# Side-chain swaps in a minibinder against an Actinomyces DUF192 protein

We begin with a 92-residue helical minibinder, which sat with one loop along its target's backbone and a neighbouring helix across a largely hydrophobic patch. The target was a DUF192 domain-containing protein from Actinomyces.

Target sequence: MSAQKDGAGNGGSPSVKTPTWAPTGAPPEVLVVDGRVTDVPLWRARKRKERNTGLLGTDGLHGALWIESCNWIHTFGMRYDIDVVYINRRGLVVAVTTAARRRLGAPRFSAHSVIEMEAGHAALAGIREGSTCRATKHD

Starting binder: GFSKKEIDEKLEDVADSIVGQHMSNSLHELIVYANKKKGKSAEDDKEFMKFFTKEVNKAFDEAIAAGKSEKEAMEAARKKAVKLLKDLVDAN

Folding the sequences together gives this model.
Amino acid sequence: MSAQKDGAGNGGSPSVKTPTWAPTGAPPEVLVVDGRVTDVPLWRARKRKERNTGLLGTDGLHGALWIESCNWIHTFGMRYDIDVVYINRRGLVVAVTTAARRRLGAPRFSAHSVIEMEAGHAALAGIREGSTCRATKHD
Amino acid sequence: GFSKKEIDEKLEDVADSIVGQHMSNSLHELIVYANKKKGKSAEDDKEFMKFFTKEVNKAFDEAIAAGKSEKEAMEAARKKAVKLLKDLVDAN
Repeated sequence: MSAQKDGAGNGGSPSVKTPTWAPTGAPPEVLVVDGRVTDVPLWRARKRKERNTGLLGTDGLHGALWIESCNWIHTFGMRYDIDVVYINRRGLVVAVTTAARRRLGAPRFSAHSVIEMEAGHAALAGIREGSTCRATKHD
Repeated sequence: GFSKKEIDEKLEDVADSIVGQHMSNSLHELIVYANKKKGKSAEDDKEFMKFFTKEVNKAFDEAIAAGKSEKEAMEAARKKAVKLLKDLVDAN
């Protein structure tokens, strides 16, 4: 929802476009696709609470969320559709799907982690099945 | 094998993950454990996962169709997930 366009006098709220559990500000990493360092901000969910929360409570994501130790996601409680990039232990993309809201998705036993992005954004970042993904710190 | 305490802990972990976004590895571990005790294969694990996914989504959808809130529907999904896993483990 665009808070700037909808009658701000009726109490429009700012959208939440970063994970609710992350420190404020830009994350320290960016996404690397097929060896190319991108400008896509990258959050990493490592702790159990971070991984369980994912993107719940957000209105979108300005970037990508890499959820470690994950091969099965659901979208119960999500406010928007997401792309889910399934990644094996070596950083190889084994599948890319778009997950509709309010669904328990299918597990992918070959995946070790997932990257979540707003629907359509995986393709914009150049991610497809067979790509490699990793994280790198930006300066 | 898993002890009763370990099984209970894994069931609770699954229950917690249904209210989050990430599905727990404990779900995988319980399915593999239960099917292995029955002499079942990795293909049987996949078939149970398909069934599990369908039934959990059905429980959510039925709650929504009955006029329940999304929070109530998530609780229905959680309860179904735990029941299916308990039934699988107990059928040994």

The structures and binding effects here were all inferred by computation, not observed in experiments.

The binder's loop, Gly20 to Met23, made backbone hydrogen bonds with target Asn52, Trp72 and His74. Helix 3 covered target Trp72, Phe76 and Leu104, while helix 2 reached Trp72 and Phe109. Acidic binder residues paired with the target's Arg48, Arg102 and Arg103. Each trial changed the best design so far, which we will call the baseline, and was compared with it.

## 1. Thr53Ile

Thr53, on the binder's helix 3, rested against target Leu104. With isoleucine there, the design was predicted to bind more tightly, and it became the baseline. Ile53 kept Leu104 and also reached target Trp72 and Ala106. A larger side chain with no hydroxyl probably suited these nonpolar neighbours.

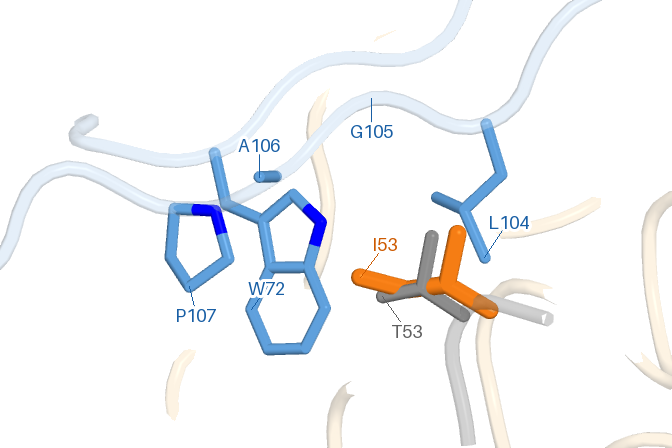
Thr53Ile beside target Trp72, Leu104 and Ala106, with the old side chain gray, the new one orange and target residues blue. These views use one predicted model apiece and draw its polar contacts as dashes; some don't hold up in repeat predictions, and the text doesn't count them.

## 2. His28Val

On helix 2, the binder's His28 leaned on target Phe109. Valine was predicted to leave binding about the same, so the baseline stood. Val28 touched target Trp72 as well as Phe109, but the added contact brought no evident gain.

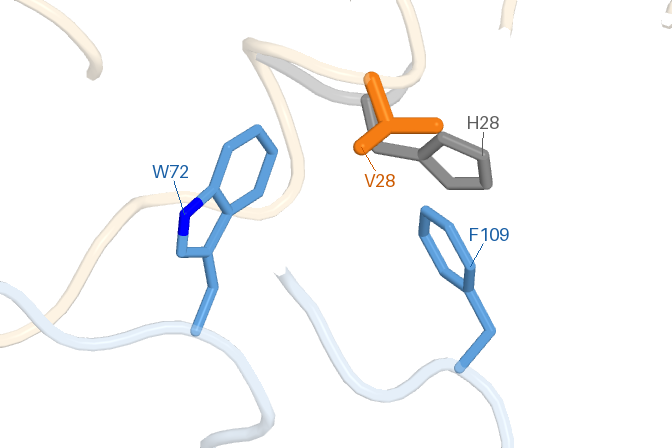
His28Val with target Trp72 and Phe109.

## 3. His28Met

Here the binder histidine beside target Phe109 became methionine. The predicted effect was neutral, and histidine stayed. Met28 also lay against Phe109, suggesting that a flexible chain could serve as well as a ring.

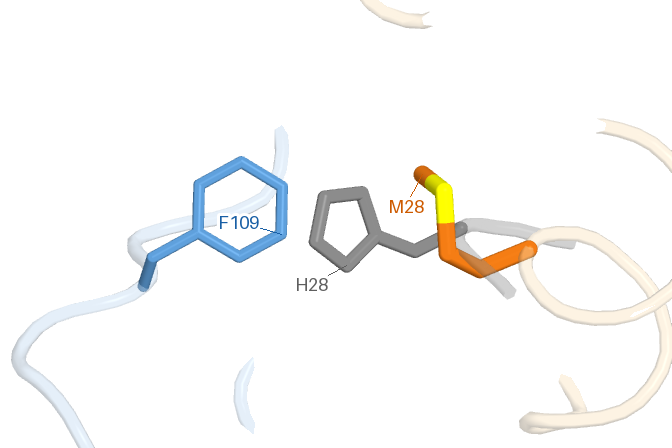
His28Met with target Phe109.

## 4. Asp61Trp

Binder Asp61, on helix 3, formed a salt bridge with target Arg103. The swap was predicted to diminish binding and was dropped. Trp61 lay against target Arg102 and Arg103 and hydrogen-bonded to the Arg102 backbone, which apparently did not repay the lost charge pair.

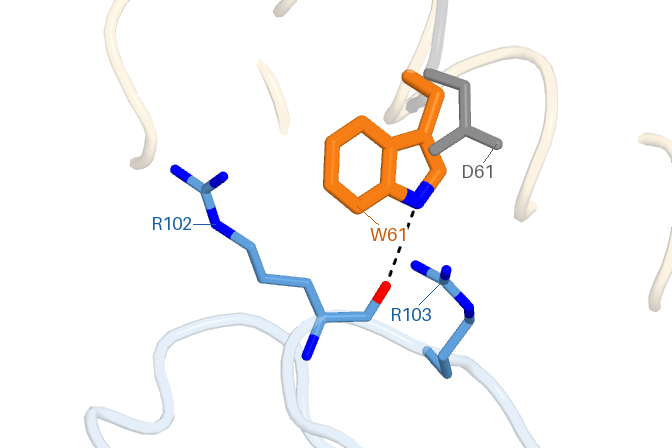
Asp61Trp with target Arg102 and Arg103.

## 5. His28Leu

Back on helix 2, leucine replaced the binder's His28 against target Phe109. This design was predicted to bind about as well as the baseline, which was retained. Leu28 kept the contact, so Phe109 seemed undemanding about its partner's shape.

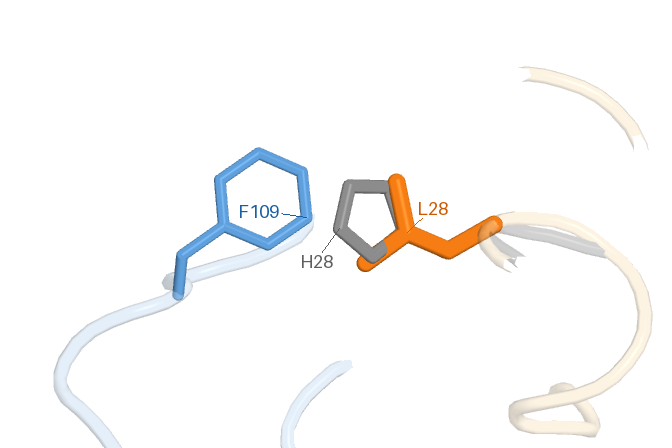
His28Leu with target Phe109.

## 6. Met23Leu

In the binder's loop, Met23 paired its backbone with target Trp72 and nestled among Trp72, His74 and Leu104. Little change in binding was predicted, and methionine remained. Leu23 lost the His74 contact but kept the rest, so another hydrophobic side chain of similar size appeared sufficient.

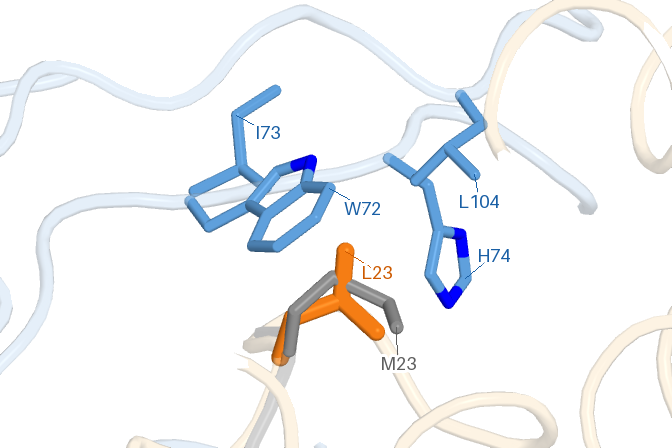
Met23Leu with target Trp72, His74 and Leu104.

## 7. Asn57Tyr

Asn57, on binder helix 3, fitted against target Arg103 and Leu104 and hydrogen-bonded to the Leu104 backbone. The tyrosine variant was predicted to bind far more weakly and was set aside. It could not be placed reliably on the target, so its contacts were unknown. Perhaps the ring was too bulky for a site where a short amide met the backbone.

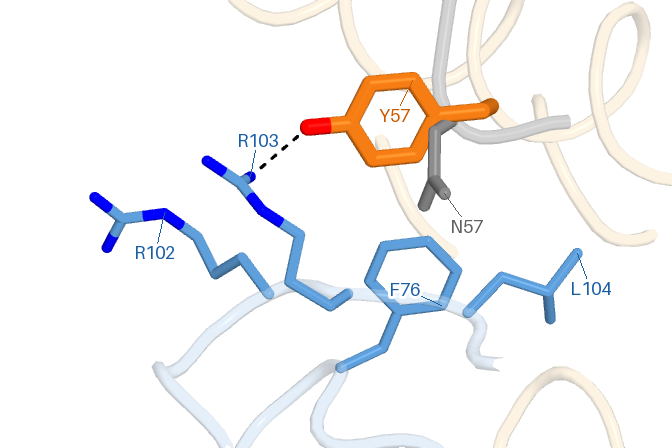
Asn57Tyr with target Phe76, Arg102, Arg103 and Leu104.

## 8. Ile18Tyr

On helix 1, binder Ile18 hydrogen-bonded through its backbone to target His74. Tyrosine was predicted to neither boost nor diminish binding appreciably, and the baseline held. Tyr18 met target Phe76 while the His74 bond disappeared, possibly an even trade.

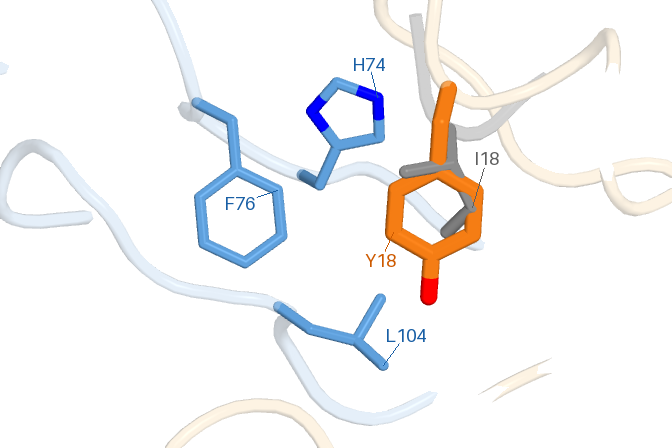
Ile18Tyr with target His74, Phe76 and Leu104.

## 9. Ile64Arg

The binder's Ile64, on helix 3, only grazed target Arg102. The predicted effect of arginine was negative, so isoleucine stayed. Arg64 found no lasting partner on the target. The contacts explained little, though a positive charge near Arg102 may have been repelled.

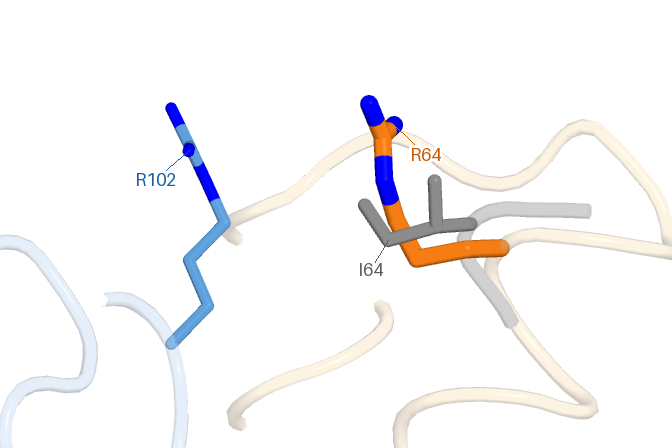
Ile64Arg with target Arg102.

## 10. Gln21His

Gln21, in the binder's loop, paired its backbone with target Asn52 and His74. It also touched Gly54 and Leu56 and hydrogen-bonded to Glu116 and the Leu55 backbone. With histidine, predicted binding was essentially unchanged, and the swap was not kept. His21 preserved the backbone pairing and the Gly54 and Glu116 contacts, exchanging Leu55 and Leu56 for target Ile73 and a further bond to the His74 backbone. The preserved hydrogen bonds may have mattered most.

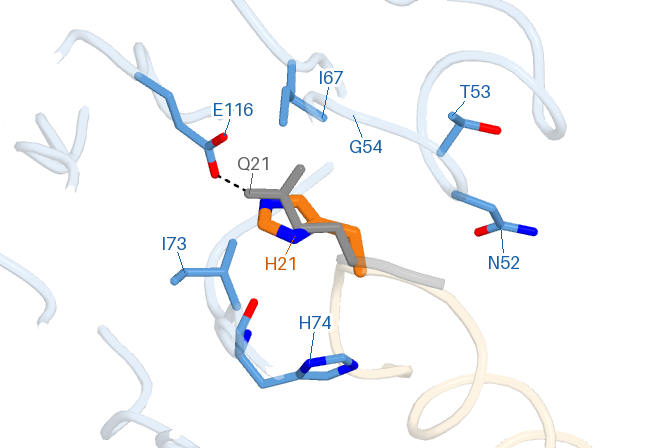
Gln21His with target Asn52, Gly54, Ile73, His74 and Glu116.

## 11. Leu27Val

Leu27, on the binder's helix 2, sat against target Trp72. With valine, the design was predicted to bind far more tightly, and Val27 joined Ile53 in the baseline. Val27 still touched Trp72, while binder Met49 lost contact with target Phe109, which hardly explained so large a gain. The shorter side chain may have let the binder settle more comfortably around the tryptophan.

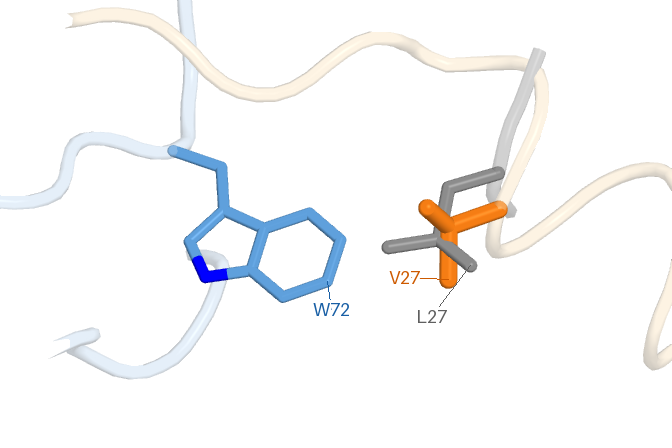
Leu27Val with target Trp72.

## 12. His28Phe

Next to the new valine, binder His28 still touched target Phe109. Phenylalanine made little predicted difference and was not adopted. Phe28 met the same partner, and the pairing of phenyl rings apparently offered nothing extra.

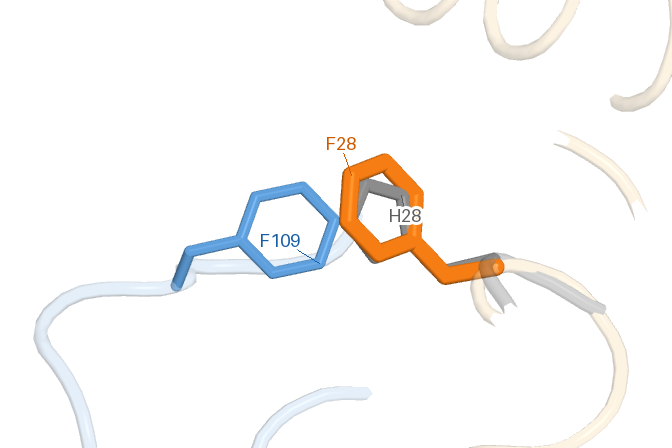
His28Phe with target Phe109.

## 13. Asp61Tyr

This trial put tyrosine in place of binder Asp61, the salt-bridge partner of target Arg103. The variant was predicted to bind far worse, and aspartate remained. Tyr61 lay on target Arg102 and bonded to its backbone. Elsewhere, binder Phe52, Asn57 and Ala77 lost their packing against target Leu104, Arg103 and Phe76 respectively, although binder Asp16, Gln21 and His22 gained contacts. As with tryptophan, the missing charge was a likely cause, perhaps compounded by a shift of helix 3.

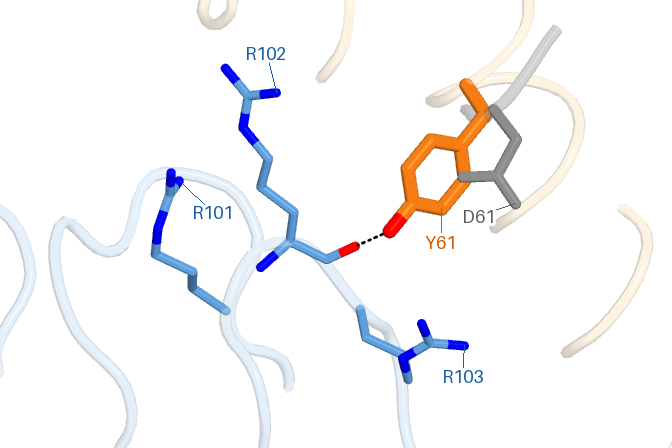
Asp61Tyr with target Arg101, Arg102 and Arg103.

## 14. Met23His

Histidine replaced the binder's Met23, which lay among target Trp72, His74 and Leu104. The predicted effect was strongly negative, and the baseline stood. His23 kept the same partners that leucine had, and binder Gln21 and His22 even gained contacts, so contacts alone did not explain the drop. Leucine was tried on an earlier baseline, but the contrast suggested a cost to burying a polar ring between Trp72 and Leu104.

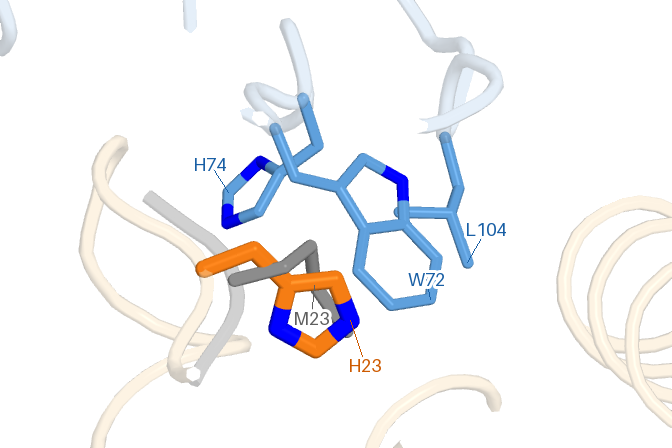
Met23His with target Trp72, His74 and Leu104.

## 15. Phe52His

From helix 3, binder Phe52 also pressed on target Trp72 and Leu104. With histidine, the design was predicted to bind more weakly and was discarded. His52 made no consistent target contact, although binder Gln21 picked up target Gly54. The smaller, more polar ring probably left the hydrophobic patch less well covered.

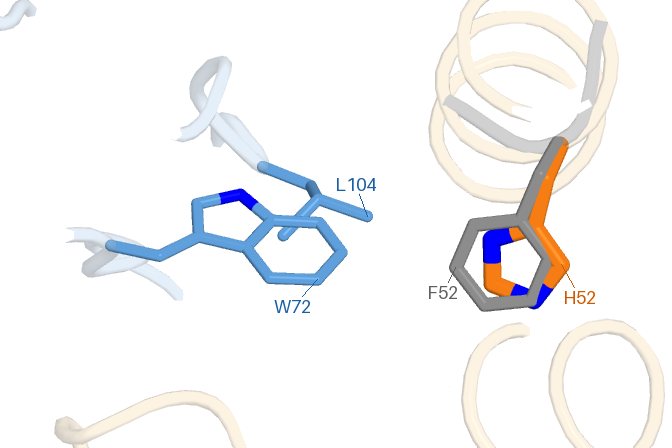
Phe52His with target Trp72 and Leu104.

## 16. His22Arg

His22, in the binder's loop, rested on target Arg51 and Cys70. Arginine was predicted to boost binding and was carried forward. Arg22 kept both partners and added packing and hydrogen bonds with target Asn52, plus a bond to the Ser69 backbone. These interactions seemingly outweighed its closeness to the positive charges of target Arg48 and Arg51.

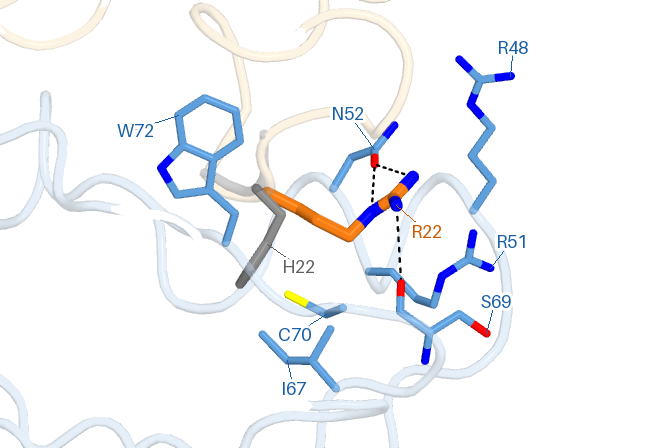
His22Arg with target Arg48, Arg51, Asn52, Ser69 and Cys70.

## 17. Phe60Met

Binder Phe60, on helix 3, contacted target Phe76 and Arg102. The methionine variant was predicted to bind about equally well, so phenylalanine stayed. Met60 kept only Phe76, while binder Ile64 came against Arg102 and may have compensated.

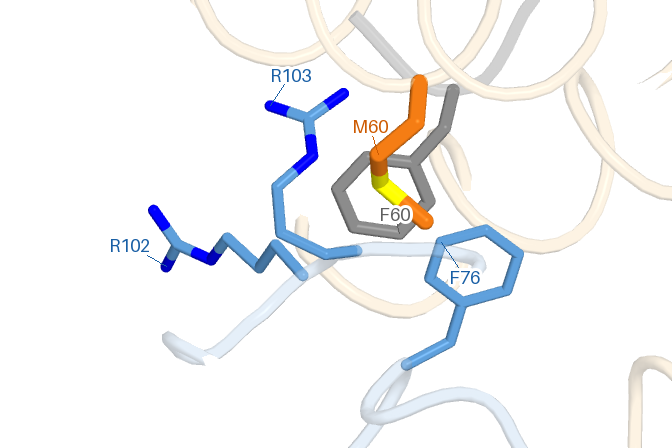
Phe60Met with target Phe76, Arg102 and Arg103.

## 18. Gln21Arg

Binder Gln21 still paired with the backbone of target Asn52 and His74, bonded to Leu55 and Glu116, and touched Leu56. The predicted effect of arginine was neutral, leaving the baseline as it was. Arg21 kept the backbone pairing, formed a salt bridge with Glu116 and reached target Thr53 and Met78. However, the Leu55 bond disappeared, and binder Arg22 and Met23 lost packing against target Asn52 and Ile73 respectively. Gains and losses plausibly cancelled.

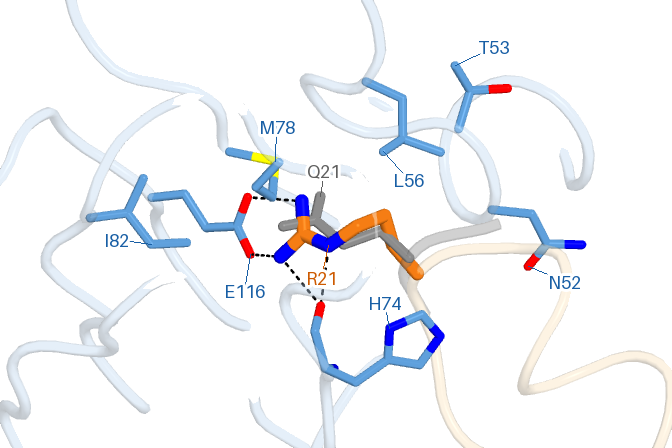
Gln21Arg with target Asn52, Thr53, Leu56, His74, Met78 and Glu116.

## What this target wants from a binder

The best design carried Thr53Ile/Leu27Val/His22Arg. It was predicted to bind far more tightly than the start, with a confidently modelled interface.

Final binder: GFSKKEIDEKLEDVADSIVGQRMSNSVHELIVYANKKKGKSAEDDKEFMKFFIKEVNKAFDEAIAAGKSEKEAMEAARKKAVKLLKDLVDAN

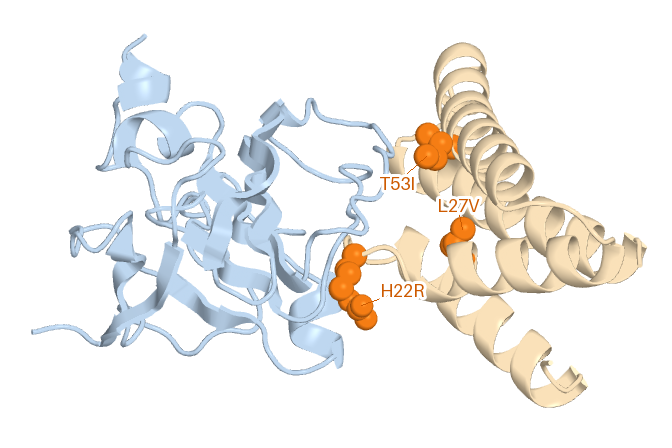
The whole final complex, with the target pale blue, the binder pale orange, and binder Arg22, Val27 and Ile53 as orange spheres.

The predictions favored well-fitted hydrophobic side chains around target Trp72 and Leu104. On the binder, that meant valine over leucine at 27, isoleucine over threonine at 53, phenylalanine at 52, and methionine or leucine at 23.

Around that patch, they favored specific polar partners: binder Asn57 for the target's Leu104 backbone, binder Asp61 for target Arg103, and binder Arg22 for target Asn52 and Ser69. Binder position 21 accepted glutamine, histidine or arginine, each preserving the loop's backbone pairing and reaching target Glu116. Position 28 tolerated every replacement tried, and the single swaps at 18 and 60 changed little.

The predictions argued against histidine at binder positions 23 and 52, tyrosine at 57, large aromatics in place of the acid at 61, and arginine at 64. Added contacts did not reliably improve predicted binding, and the favored side chains appeared to be those whose size, polarity and hydrogen bonding suited their neighbours.